Engineer: What is the target, and where does the binder sit?

Analyst: It is a DUF3297 family protein from Betaproteobacteria. The site combines a largely hydrophobic patch of strands with loops rich in arginine.

Engineer: Here is the target sequence: MNDTPAAPPLPDRLSLDPRSPHHVAAAFQRDIGIRLNGKERSDVEEYCISEGWVKVAAGRTVDRKGRPLLIKLKGTVEAFYR

The binder is an antibody Fv, with heavy (HC) and light (LC) chains each numbered sequentially. It starts as: VH: EVQLVESGPSLVKPSQTLSLTCSVTGDSININYWNWIRKFPGNKLEFMGYIGGFGKIYYKPSLKSRISITRDTSKNQYFLQLNSVTAEDTATYYCARSYAGQPYLYGSFAYWGQGTSVTVSS VL: DIQMTQTTSSLSASLGDGITISCRASQDIGNALNWYQQKPDGTVKLLIYYTSNLHSGVPSRFSGSGSGTDYSLTISNLEQEDIATYFCQQYYSLPWTFGGGTKLEIK

Predicted complex (target, then binder):
Amino acid sequence: MNDTPAAPPLPDRLSLDPRSPHHVAAAFQRDIGIRLNGKERSDVEEYCISEGWVKVAAGRTVDRKGRPLLIKLKGTVEAFYR
Amino acid sequence: EVQLVESGPSLVKPSQTLSLTCSVTGDSININYWNWIRKFPGNKLEFMGYIGGFGKIYYKPSLKSRISITRDTSKNQYFLQLNSVTAEDTATYYCARSYAGQPYLYGSFAYWGQGTSVTVSS
Amino acid sequence: DIQMTQTTSSLSASLGDGITISCRASQDIGNALNWYQQKPDGTVKLLIYYTSNLHSGVPSRFSGSGSGTDYSLTISNLEQEDIATYFCQQYYSLPWTFGGGTKLEIK
Repeated sequence: MNDTPAAPPLPDRLSLDPRSPHHVAAAFQRDIGIRLNGKERSDVEEYCISEGWVKVAAGRTVDRKGRPLLIKLKGTVEAFYR
Repeated sequence: EVQLVESGPSLVKPSQTLSLTCSVTGDSININYWNWIRKFPGNKLEFMGYIGGFGKIYYKPSLKSRISITRDTSKNQYFLQLNSVTAEDTATYYCARSYAGQPYLYGSFAYWGQGTSVTVSS
Repeated sequence: DIQMTQTTSSLSASLGDGITISCRASQDIGNALNWYQQKPDGTVKLLIYYTSNLHSGVPSRFSGSGSGTDYSLTISNLEQEDIATYFCQQYYSLPWTFGGGTKLEIK
């Protein structure tokens, strides 16, 4: 008898944007930590472990469609539930 | 649907710390951005800062030395602490949700709490 | 910081009228401009996002326009429920900032 479903394994790629095909709402049931090259980052908008990158907001401004300007930072990516 | 409710003291003495809680239902505080906004006497609104996403924090520069915004995922709550308050911090404080990464809605506050009035006075 | 100016602090109008509320930014904000309604009971609603898009559930008598530094909210066919204070807000650059508000009264 299963009382509470466990959080899914963290996906290889995960986006905070609910419109993204890489948004997995079930993963956000718990706090998620992200490391890039061994250092934890909290400013990530999307990650991909297999391709080795995170996307973070660039500066304080938005583009012509009102979206944050994102830049891709390459490196070894780890994701974990806290 | 999504509801936000502010709670905390209505009266704080000068030089002390103002501490407020926002309780959220109908959404996870791990998704999107969770803001504190205050309205001064005279109807001026001030965005104070947020916490969101994977723990990203922003503080308005003029408040950065005195402000702390944190969250507790197990309670689905986030918090404001404002240190060293003066009478100028007297305001109605609101919690509000904004969107992460969504086109056209990014910096938009679609859901607000009812507000909680805080007076800073001896 | 980007300053947002609403030069009219209060307006008085009759039921069925149309009104326009202006908002000016201290610099070009690329249409990253929202409008909010705060009712007398304190409740706040997002009306318009990104200059001209109606938020879900907002009546079509509300409309927004503008570009660059100059933006407007228009309310047609005023109803009693439109008694409120209206705020513009930019999200082009952090920190987000609000206009000073325009209080609408129905006489």

Analyst: All structures here, and all verdicts on whether binding rises, falls or holds, are computed rather than measured.

Engineer: Would HC L105T tighten or loosen the grip on the target?

Analyst: Tighten it, the prediction says, so this becomes the working design. Neither leucine nor threonine at this CDR-H3 position keeps a steady contact. HC N30 gains a hydrogen bond to target D31, but nothing local explains the improvement.

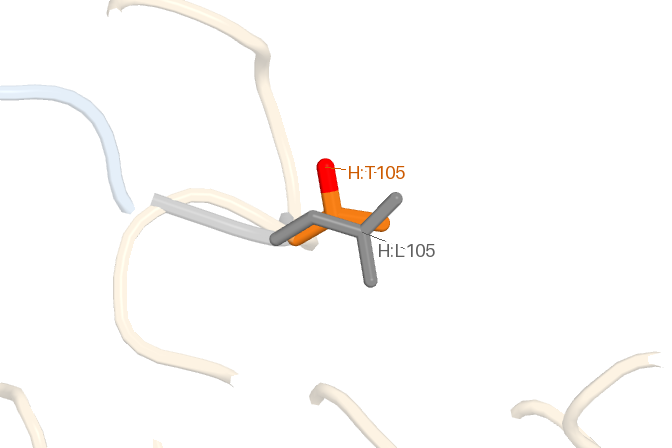
HC L105T, with the old side chain gray and the new orange; target residues, blue in close-ups, are too distant to appear here. These views use one predicted model apiece and draw its polar contacts as dashes; the discussion ignores those that don't recur across predictions.

Engineer: LC A32L: good idea or bad idea for binding?

Analyst: Bad idea; predicted binding drops. Alanine in CDR-L1 only grazes target V62, while leucine rests against V62 and G66. However, HC Y104 loses its backbone hydrogen bond and packing with target K65, and HC N30 its bond to target D31. The added bulk may shift the fit.

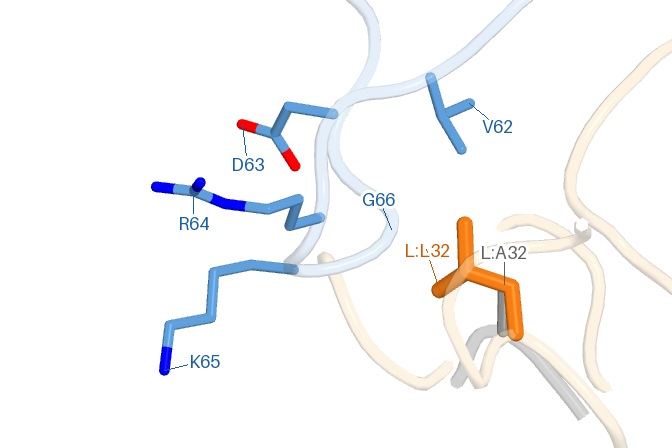
LC A32L beside target V62 through G66.

Engineer: What does LC Y91F do to binding?

Analyst: It weakens predicted binding. Both rings lie against target G66 from CDR-L3, so the contacts don't show why removing the hydroxyl matters.

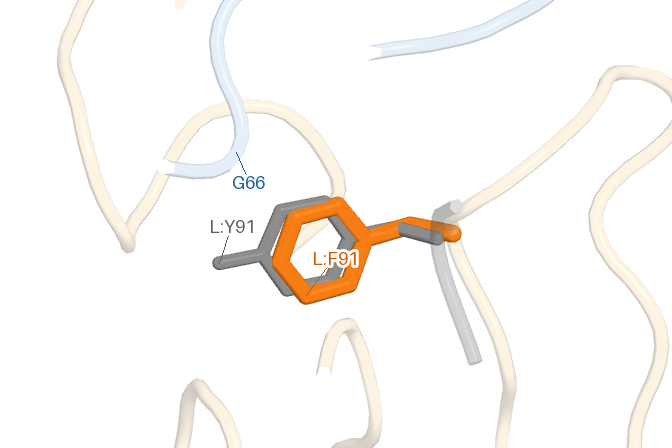
LC Y91F beside target G66.

Engineer: Is HC Y106Q likely to harm binding?

Analyst: Yes, it is predicted to be very harmful. The CDR-H3 tyrosine rests on target V62 and P68, and with glutamine the binder cannot be placed reliably. A flexible polar side chain probably covers that nonpolar surface poorly.

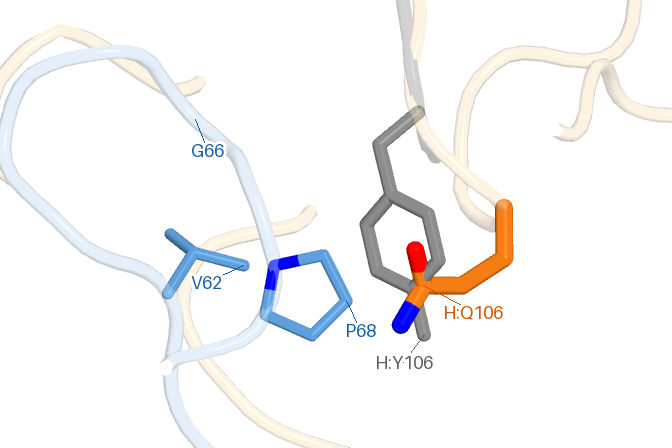
HC Y106Q overlaid on the earlier pose, with target V62, G66 and P68.

Engineer: Would LC Y91H tighten or loosen the grip?

Analyst: Loosen it greatly, by prediction. Histidine gives up tyrosine's packing on target G66 and just brushes V62. Elsewhere, HC F54 reaches target Y47, while HC N30 loses its bond to target D31. The working design keeps tyrosine.

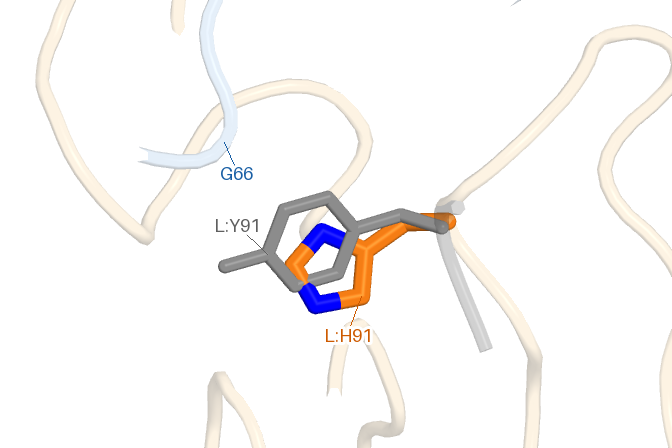
LC Y91H beside target G66.

Engineer: HC Q102E with LC A32L and LC Y91K: good idea or bad?

Analyst: Good idea; predicted affinity rises, and all three enter the working design. In CDR-H3, glutamine lay against target P18 and R19. Glutamate forms salt bridges with R19 and R67, hydrogen-bonds to R19 through its backbone and touches K65. LC L32 skims target V62 through G66, and LC K91 trades G66 packing for a faint touch on V62.

Hydrogen bonds shift too: HC N30 gains one to target Q29, while those to target D31 and S42 go. An acid plausibly suits these basic loops, but this round isolates no swap, and LC A32L hurt on its own.

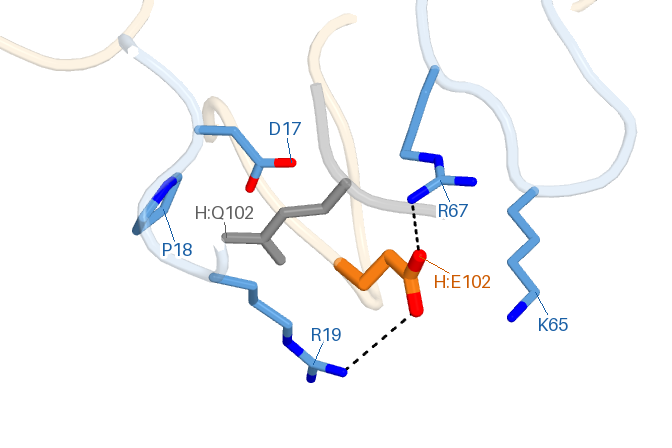
HC Q102E among target P18, R19, K65 and R67.

Engineer: What does HC I31L do to binding?

Analyst: Nothing notable; modelled binding holds steady. Isoleucine in CDR-H1 contacts target F28, and leucine adds L16 and H23 without benefit. Either hydrophobic shape seems adequate, and isoleucine stays.

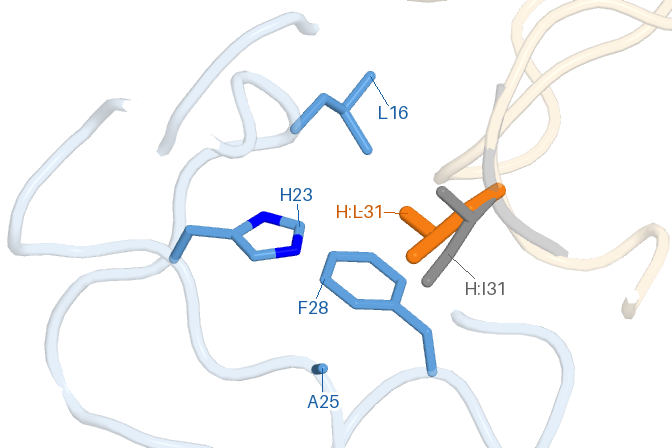
HC I31L near target L16, H23 and F28.

Engineer: Are HC F54L, HC E102Q and LC W96R together likely to be harmful?

Analyst: Yes, predicted binding falls sharply. HC F54, in CDR-H2, nestles among target L14, L16, F28, I32, I34, V44, E45 and Y47; leucine no longer reaches L14, I34 or Y47. HC Q102 loses the salt bridges, and LC R96 loses tryptophan's light touch on target V62. New backbone hydrogen bonds form elsewhere, but poorer filling and lost charge pairing may outweigh them.

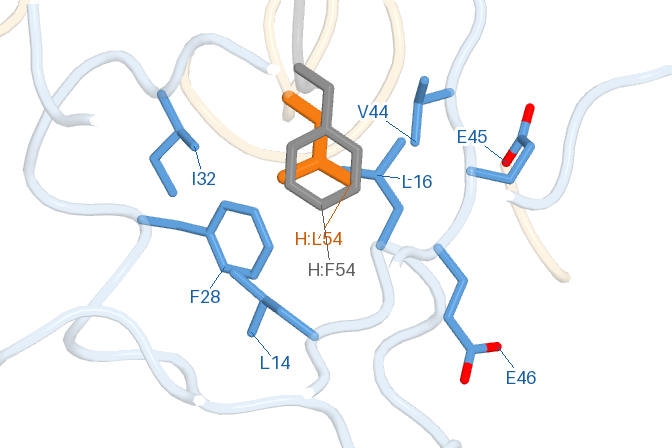
HC F54L among target L14, L16, F28, I32 and V44.

Engineer: Would HC F54N, HC P103F and LC Y50L tighten or loosen the grip?

Analyst: Loosen it severely, with no dependable pose predicted. Asparagine replaces the ring on the hydrophobic patch, phenylalanine replaces a proline that grazed target R19, and leucine lacks the hydroxyl for LC Y50's bond to the target R64 backbone. Any could contribute.

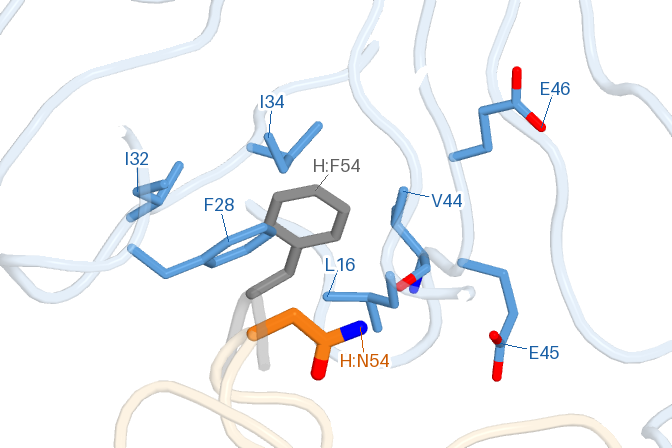
HC F54N overlaid on the earlier pose, with target L16, F28, I32, I34 and V44.

Engineer: HC Y99T: good idea or bad?

Analyst: Neither, really. Computed binding holds steady. Threonine loses this CDR-H3 tyrosine's contact with target P18, which therefore seems dispensable. The swap isn't kept.

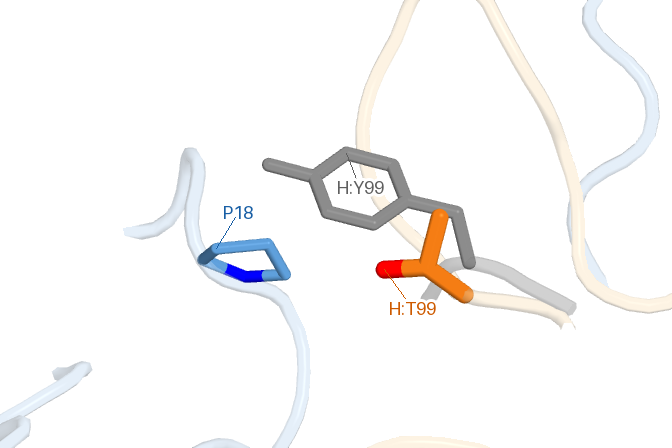
HC Y99T beside target P18.

Engineer: What does LC L32F do to binding?

Analyst: It weakens binding in the prediction. Where leucine skimmed the loop, phenylalanine presses on target V62, K65 and G66. HC Y104 regains target K65, but HC T105 loses its packing on target G66, and LC Y50 its bond to target R64. As in the earlier round at this position, closer packing seems to displace other contacts.

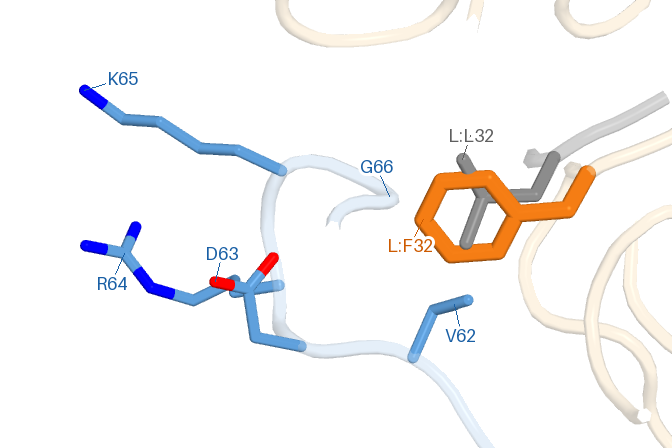
LC L32F beside target V62 through G66.

Engineer: Are HC N30Y, HC G101Y and LC Y50D likely to do harm?

Analyst: No, they are predicted to be neutral, and aren't kept. HC Y30 exchanges hydrogen bonds to the target F28 and Q29 backbone for packing along F28 through D31. HC Y101 leans on target P18, which glycine hardly reached, and LC D50 loses the bond to target R64. Gains and losses may cancel.

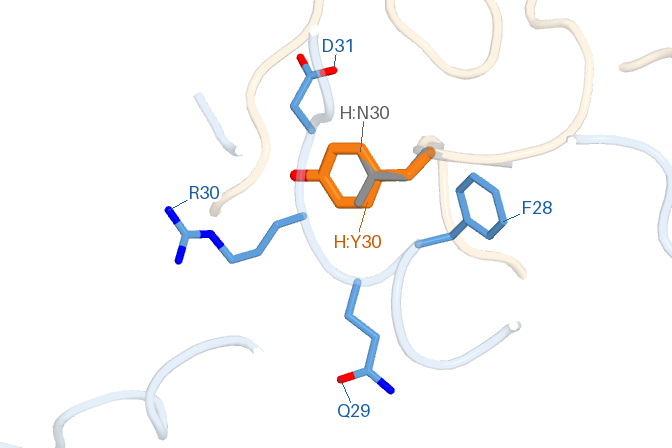
HC N30Y beside target F28 through D31.

Engineer: Would HC N30D, HC Y33W and LC L94V tighten or loosen the grip?

Analyst: Loosen it a great deal, as modelled. HC D30 loses asparagine's hydrogen bonds and brings a negative charge close to target D31. HC W33 trades a hydrogen bond with target E45 for packing on L16, while LC V94 retains leucine's contacts with target R60. HC K56 and I57 also lose packing. Repulsion and lost bonds are plausible causes, though inseparable here.

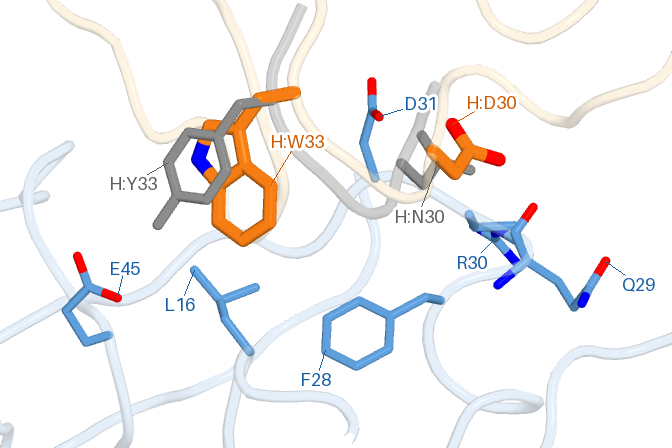
HC N30D and Y33W with target L16, F28, D31 and E45.

Engineer: HC S28T, LC Y92K and LC S93G: good idea or bad?

Analyst: Bad idea; expected affinity drops. HC T28 loses serine's faint touch on target F28. LC K92 keeps the backbone pairing with target V62 and adds a hydrogen bond there, but both LC swaps give up packing on target T61, which may be the cost.

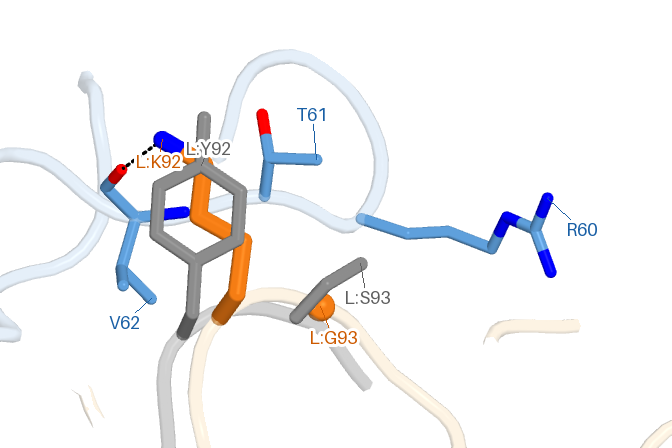
LC Y92K and S93G beside target R60, T61 and V62.

Engineer: What do HC Y33K, LC Y50M and LC L94R do to binding?

Analyst: Nothing notable in the prediction, so the working design stands. HC K33 loses the bond to target E45, and LC M50 exchanges the target R64 bond for packing on K65. LC R94 keeps the backbone pairing with target R60 and bonds to G59's backbone, while LC S93 slips off target T61. Those tyrosine hydrogen bonds look replaceable in this combination.

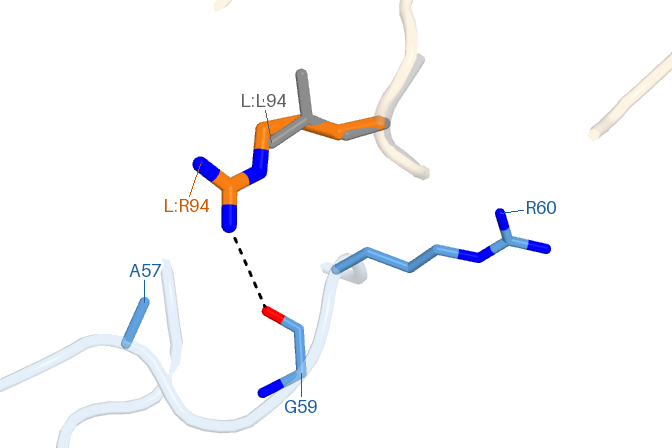
LC L94R near target A57, G59 and R60.

Engineer: Is HC N30V likely to harm binding?

Analyst: No, it is predicted to help, and it joins the working design. Valine gives up asparagine's hydrogen bonds but still rests on target F28 and R30, while HC K56 gains contact with target S42. A small nonpolar group beside F28 may be cheaper to bury than an amide.

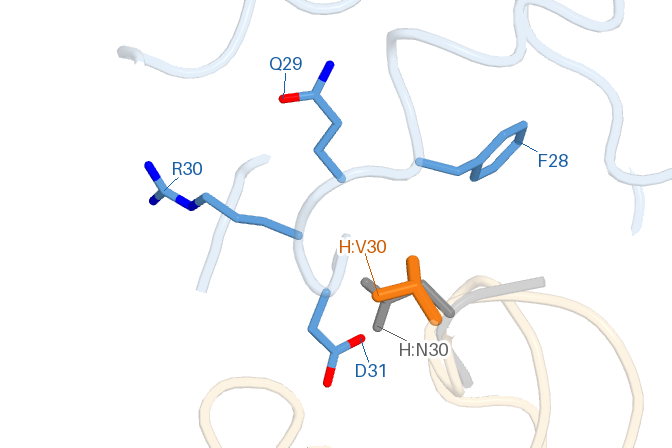
HC N30V beside target F28 through D31.

Engineer: Which design comes out best overall?

Analyst: The one carrying HC N30V, Q102E and L105T with LC A32L and Y91K. It is predicted to bind far better than the start, with a confidently modelled interface: VH: EVQLVESGPSLVKPSQTLSLTCSVTGDSIVINYWNWIRKFPGNKLEFMGYIGGFGKIYYKPSLKSRISITRDTSKNQYFLQLNSVTAEDTATYYCARSYAGEPYTYGSFAYWGQGTSVTVSS VL: DIQMTQTTSSLSASLGDGITISCRASQDIGNLLNWYQQKPDGTVKLLIYYTSNLHSGVPSRFSGSGSGTDYSLTISNLEQEDIATYFCQQKYSLPWTFGGGTKLEIK

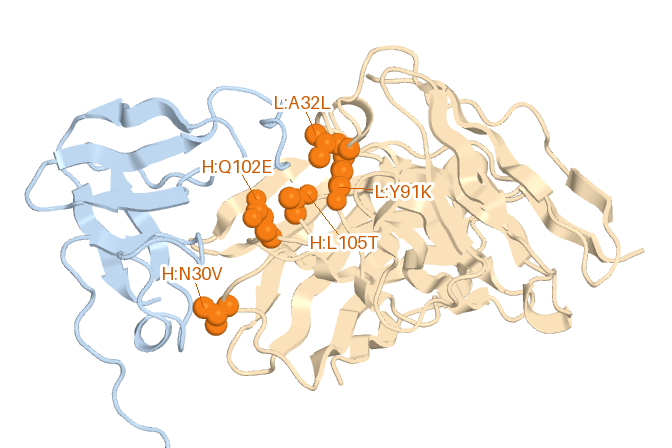
The final complex, with the target pale blue, the binder pale orange and side chains that differ from the start as orange spheres.

Engineer: So what does this target want from a binder?

Analyst: The predictions favor aromatic rings on its nonpolar surfaces: HC Y106 on target V62 and P68, and HC F54 on the strand patch, though the latter was only changed alongside other swaps. They favor valine at HC 30 beside target F28 and, for unclear reasons, threonine at HC 105. Combined swaps also point to an acid at HC 102, facing target R19.

The best design also pairs backbones, LC Y92 and L94 with target V62 and R60, and HC I57 with target S42. Salt bridges link HC R71 to target D31 and LC D1 to target R60.

The predictions argue against phenylalanine at LC 32, phenylalanine or histidine at LC 91 and glutamine at HC 106. Less directly, they argue against shrinking HC F54, placing an acid beside target D31, or giving up the packing of both LC Y92 and S93 on target T61.